# Reading a helical surface with a nanobody

A helix spends most of its backbone hydrogen bonds on itself, so a binder must recognise it largely through its side chains. Here the helical face belongs to UPF0147 protein GQ566_00045, from unclassified Methanosarcinales, and it mixes aromatic, aliphatic, polar and charged groups. The problem is to cover the greasy parts without stranding the polar ones. Every structure and effect on binding described here comes from computation, not experiment.

Target sequence: MMPMSIKETVEQCNIILDTILNDTSVPRNIRHAADEIKKNLSNENESISFRAATSLNILNKITNDPNMPMHTRTLVWNLASQFEMIAVEE

Starting nanobody: DVQLVESGGGLVHPGGSLRLSCAASGRTSSIHAMGWFRQAPGKDREFVAAILWLFGFTYYADSVQGRFTISRDNDKNSVYLQMNSLKPEDTAVYYCAAMTGAADPGSIGNYDYWGRGTQVTVSS

Folding the sequences together gives this model.
């Protein structure tokens, strides 16, 4: 797979976050975490790697939720994977 | 560029435990995630578990959730699979794999480097 730019990666993450936010089958606490991450990614006062690392901390709060739907677990992995790549690129 | 070597396989009775290890060498700084796959006789290779290398986020196949635990030791460039409550259907060759780009953990084509495998046999 060809590496994506940071800008393209952030765009993909926002699409995934919107998918979670708009899915009423996803528990409210997980949707809240997704909203928190979107706000964090928009904070232009911090470097992109810092925003990615902070977003991973938010994701870690929900990784063991037994009520997370299977399709959402896959999306959360994809988010975490992208944020890990961004967090280490500096 | 990355070499992966599995160890820890063997014969165990149902209900038993085994711990698999996978040592990575070469350009290990390129590793983004590590995973375990398995292939039973006559079947396709299937996803078992994966872990993000730096932050340690884990993902499991439904069939092993709660019984297997993936972990890593970045200092030793190694990943482990603790297998508990083993069943005959867990019998397979277990492969370690490495992913260098961000992608789905369960798709075999997303993994760039593979080990040669270690046999696990669960039999009475």

Residues are numbered sequentially along each chain, not by an antibody scheme. The starting nanobody surrounds the target's Trp77 with side chains from all three CDR loops, while its CDR2 backbone hydrogen-bonds to the target's Glu84. It serves as the current lead until a design improves on it.

## 1. F55Y/T100S

With F55Y/T100S, the nanobody is predicted to bind more weakly. In CDR2, Tyr55 keeps phenylalanine's contacts with the target's Leu56 and Glu84 and adds a hydrogen bond to the Leu56 backbone. Position 100, in CDR3, has no lasting target contact with either side chain. The contacts do not explain the loss, and the pair is dropped.

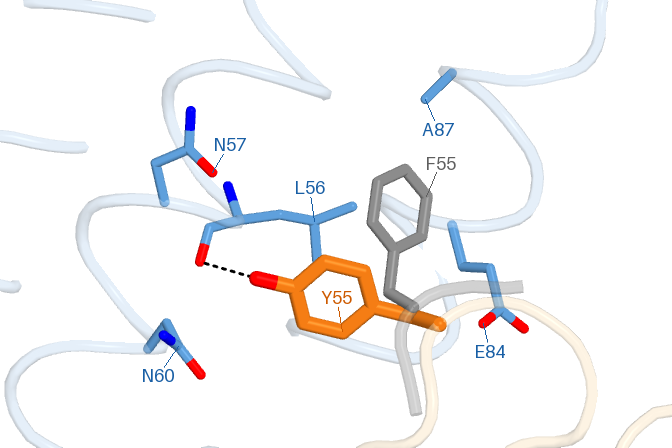
F55Y beside target Leu56 and Glu84, with the old side chain gray, the new one orange and target residues blue. In every panel, a dashed line is a polar contact in that particular model; a bond that most other predictions lack is treated as absent in the text.

## 2. A50M/N110V

The modelled interface deteriorates with A50M/N110V. The binder's Ala50 lay against the target's Trp77, whereas Asn110 in CDR3 made no stable contact. The variant cannot be placed reliably on the target. Methionine may crowd the indole ring, though the second edit could also be responsible.

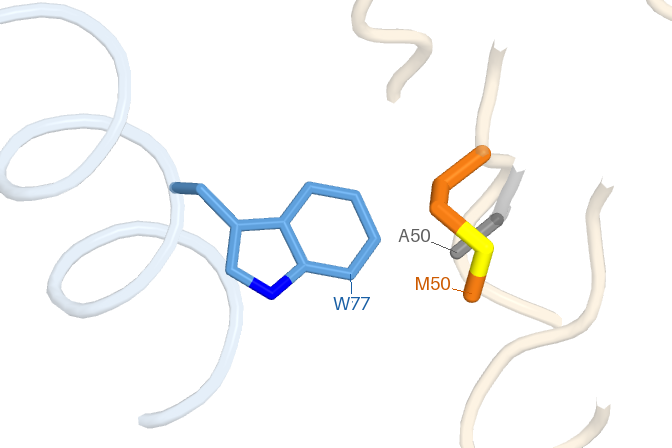
A50M near target Trp77.

## 3. F55S

F55S leaves predicted binding essentially unchanged. The binder's Ser55 gives up the ring's contacts with target Leu56 and Glu84, keeps the backbone hydrogen bond to Glu84, and adds a side-chain bond to it. The polar gain may offset the lost packing. The current lead stands.

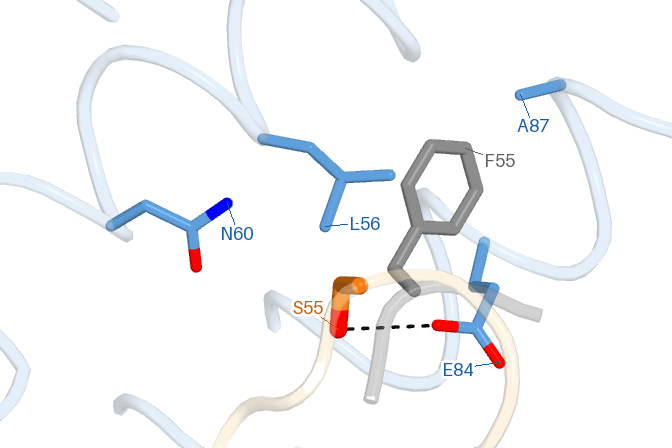
F55S with target Leu56, Glu84 and Ala87.

## 4. I51T

After I51T, the modelled interface holds steady. This CDR2 position only grazes the target's Trp77, as isoleucine or threonine, so its polarity probably matters little to recognition. The edit is not kept.

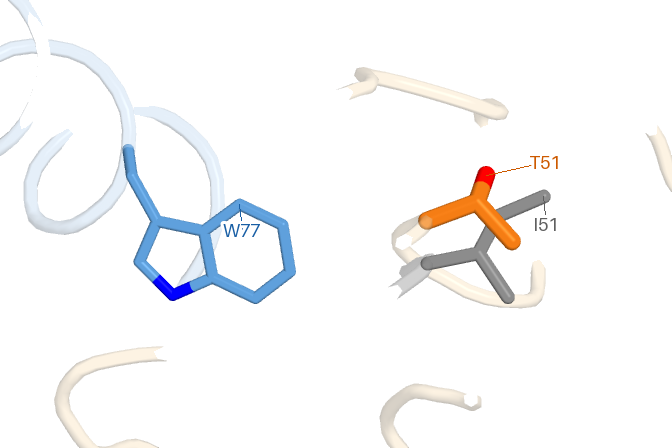
I51T and target Trp77.

## 5. H32S/A102M

The H32S/A102M design is predicted to bind more weakly, and its position on the target becomes uncertain. His32 in CDR1 hydrogen-bonded to target Ser81 and lay against Glu84 and Met85, while Ala102 in CDR3 skimmed the same stretch. Serine may be too short to replace the imidazole, or methionine too large for its spot.

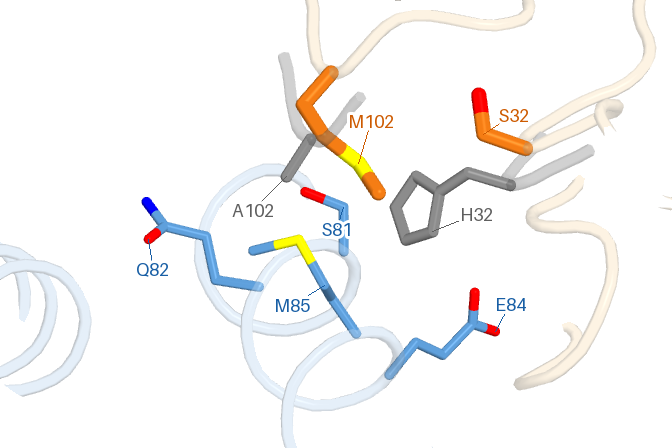
H32S/A102M beside target Ser81, Gln82, Glu84 and Met85.

## 6. Y59K/P105T

Y59K/P105T makes the modelled interface deteriorate sharply, leaving no dependable binding arrangement. The binder's Tyr59 and Pro105 both rested on the target's Trp77, and the tyrosine also touched Arg73 and hydrogen-bonded to Thr74. Replacing both rings with polar side chains plausibly removes the indole's cover, and lysine may also repel that arginine.

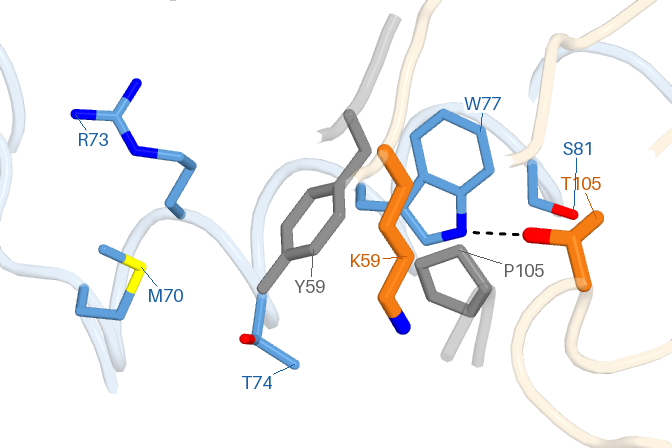
Y59K/P105T with target Arg73, Thr74 and Trp77.

## 7. T58Q/Y59F

T58Q/Y59F is predicted to bind more tightly and becomes the current lead. The nanobody shifts on the target. Without a hydroxyl, its residue 59 leaves target Arg73 and Thr74 and settles against Thr63, Trp77 and Ala80. Binder Gln58 makes a backbone hydrogen bond with target Asn64, where Thr58 had no persistent contact.

The binder's Ala33 and Ala50 release Trp77, and framework Phe47 meets it instead, while Phe57 gains contacts with target Leu56 and Asn60. Losing the hydroxyl may free the ring for a less polar seat, but neither edit is tested alone.

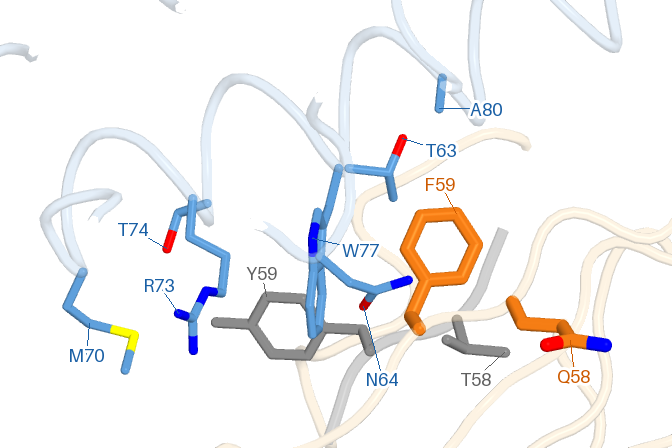
T58Q/Y59F among target Thr63, Asn64, Thr74, Trp77 and Ala80.

## 8. F55H

Predicted binding hardly moves with F55H. The binder's His55 still meets target Leu56 and Glu84 and adds a hydrogen bond to the glutamate, but loses the Ala87 contact that phenylalanine makes in the shifted pose. The exchange appears even and is not adopted.

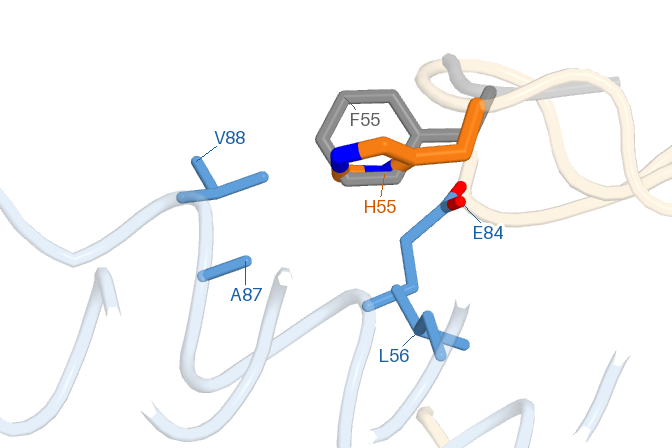
F55H near target Leu56, Glu84 and Ala87.

## 9. F55S

With F55S, now added to T58Q/Y59F, the modelled interface improves, giving a new current lead. The binder's Ser55 bonds to target Glu84 through backbone and hydroxyl, and the ring's contacts disappear. Binder Leu54 also stops packing against Glu84, and Ala102 against Gln82.

The same edit was neutral in design 3, so its value seems to depend on the pose. Since histidine also bonded to Glu84 without benefit, serine's small size may matter too.

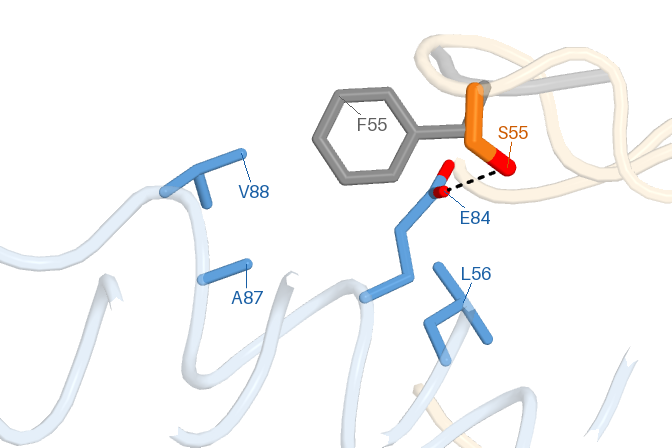
F55S near target Leu56, Glu84, Ala87 and Val88.

## 10. L52R/L54I

L52R/L54I is predicted to bind much more weakly, with no trustworthy placement. The binder's Leu52 sat against target Ala80, Ser81 and Glu84, and Leu54 touched Val88 while its backbone bonded to Glu84. A long, charged arginine probably fits poorly so close to the helix, although isoleucine's branching could also disturb the loop.

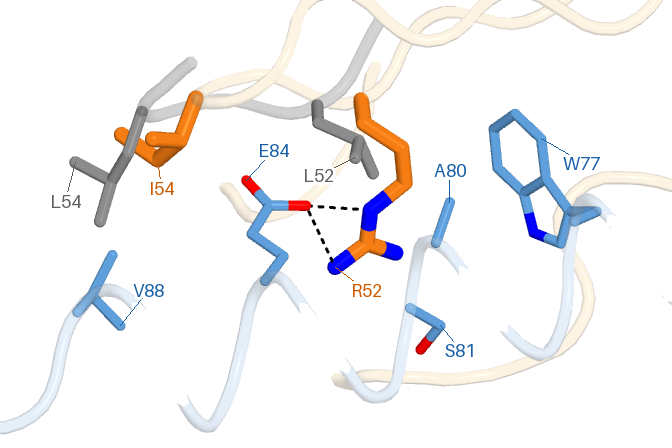
L52R/L54I with target Ala80, Ser81, Glu84 and Val88.

## 11. L52S/F57V

The modelled interface deteriorates severely under L52S/F57V, and the pose is again unresolved. Both edits shrink hydrophobic CDR2 side chains that shared the target's Ala80. Phe57 also reached target Leu56, Leu59, Asn60 and Thr63. Together they may remove too much packing, but this design cannot apportion the loss.

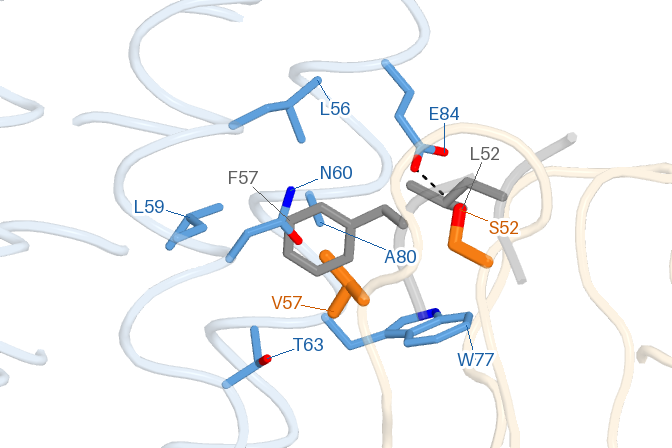
L52S/F57V with target Leu56, Leu59, Asn60, Thr63 and Ala80.

## 12. L54F/S55R

L54F/S55R is predicted to bind about as well as the current lead, which stays. The binder's Phe54 keeps the contact with target Val88 and adds one with Glu84, while Arg55 loses serine's side-chain bond and forms no salt bridge. Both positions retain their backbone bonds to Glu84, which may explain their tolerance of such different side chains.

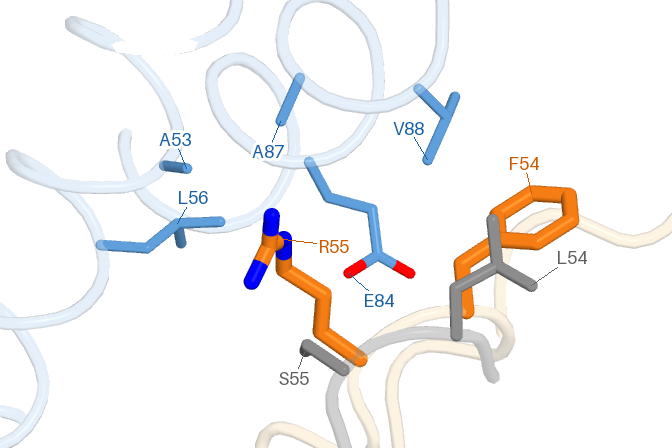
L54F/S55R beside target Glu84, Ala87 and Val88.

## 13. L52V/F59M

Given L52V/F59M, the nanobody is predicted to bind far more weakly and finds no reliable position. Both replacements are hydrophobic, but valine has less reach than leucine toward target Ala80 and Ser81, and methionine lacks the flat ring that met Trp77. Shape seems to matter at one or both positions.

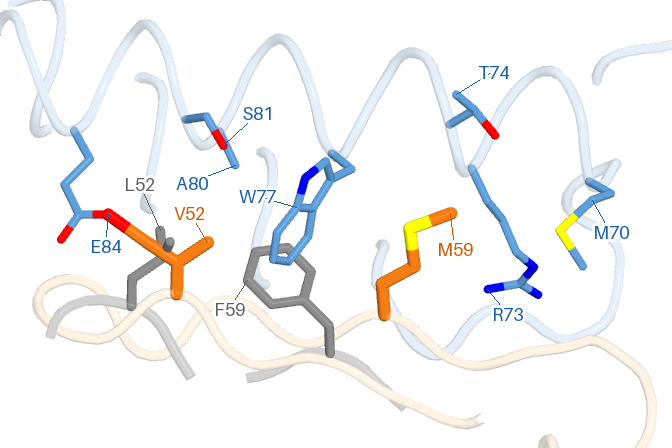
L52V/F59M with target Trp77, Ala80, Ser81 and Glu84.

## 14. D104W

D104W causes the modelled interface to deteriorate markedly. In CDR3, Asp104 only brushed target Thr74, Trp77 and Asn78. The new tryptophan leans on Thr74, and the nanobody moves. Its Phe47 leaves Trp77, Ala33 and Ala50 return there, and His32 loses its bond to the Ser81 backbone. The added bulk apparently pushes the binder toward its starting pose.

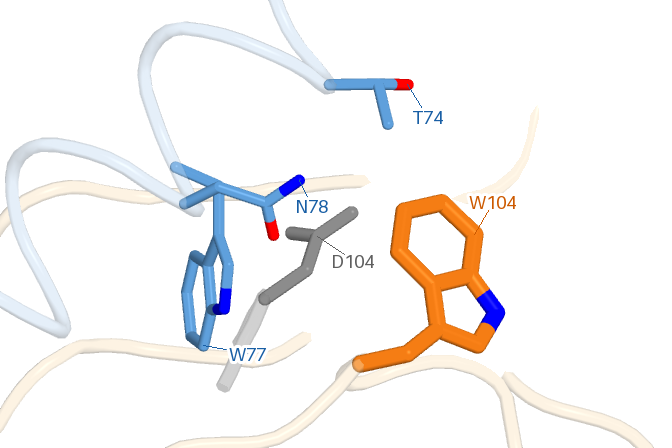
D104W near target Thr74, Trp77 and Asn78.

## 15. F59H/A103M

Predicted binding is much weaker with F59H/A103M. The binder's His59 keeps target Trp77 but trades Thr63 and Ala80 for Arg73, while the backbone bond from CDR3 residue 103 moves from target Ser81 to Trp77. Binder Phe47 again leaves the indole, and Leu54 loses its bond to Glu84. Either a more polar ring or a bulkier CDR3 could drive this return toward the starting arrangement.

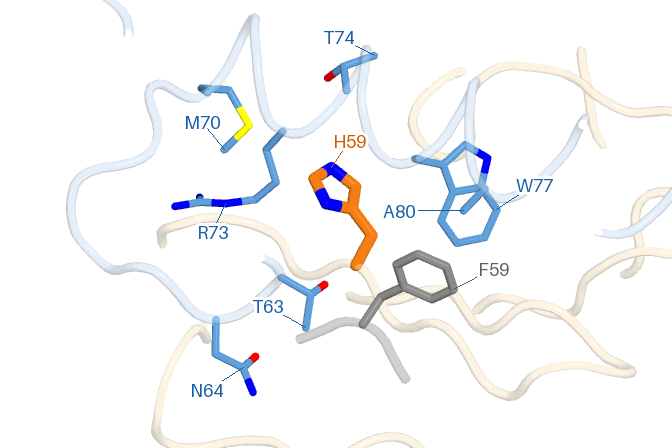
F59H among target Thr63, Arg73, Trp77 and Ala80.

## 16. L54R/F57V

L54R/F57V is predicted to bind much more tightly and becomes the current lead. The binder's Arg54 keeps the backbone bond to target Glu84 and lies along both Glu84 and Val88. Its charge may complement the glutamate, though no salt bridge appears. Binder Val57 retains target Leu56 and Asn60 but gives up Leu59, Thr63 and Ala80.

These contacts do not explain so large a gain, and neither edit can claim it alone. F57V is evidently tolerable here, which points suspicion at L52S in design 11.

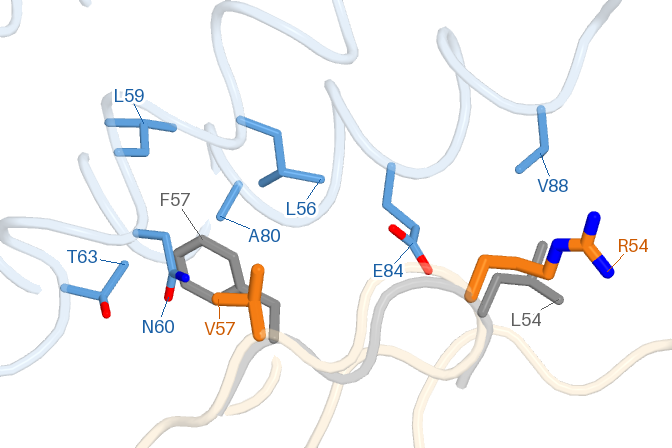
L54R/F57V with target Leu56, Asn60, Glu84 and Val88.

## What this target wants

The best design overall carries L54R/F55S/F57V/T58Q/Y59F, all in CDR2. Its interface is modelled with confidence, and it is predicted to bind much more tightly than the starting nanobody.

Final nanobody: DVQLVESGGGLVHPGGSLRLSCAASGRTSSIHAMGWFRQAPGKDREFVAAILWRSGVQFYADSVQGRFTISRDNDKNSVYLQMNSLKPEDTAVYYCAAMTGAADPGSIGNYDYWGRGTQVTVSS

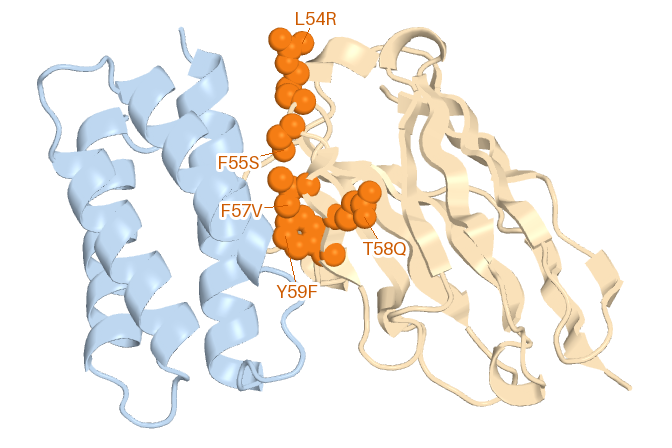
The final complex, with the target pale blue, the binder pale orange and side chains that differ from the start as orange spheres.

The predictions favor nonpolar rings around the target's Trp77, supplied by binder Phe47, Phe59 and Pro105, with Leu52 against target Ala80 and Ser81. Every design that replaces Leu52 or Phe59 fares far worse, although each includes a second edit.

At the target's Glu84, they favor backbone hydrogen bonds from binder residues 53 to 55. Side chains at 54 and 55 can vary, with the best result coming from arginine at 54 and a small hydroxyl at 55, alongside a compact valine at 57.

Polar contacts complete the modelled interface. Binder His32 and Ala103 bond to target Ser81, Gln58 and Tyr60 make backbone bonds with target Asn64, and Asp62 forms a salt bridge with target Arg73.

The predictions argue against tryptophan at binder position 104 and, less certainly, against enlarging the alanines at 50, 102 and 103 or shortening His32. Above all, they disfavor edits that gain a local contact at the cost of the pose in which Phe47 and Phe59 both meet the target's Trp77.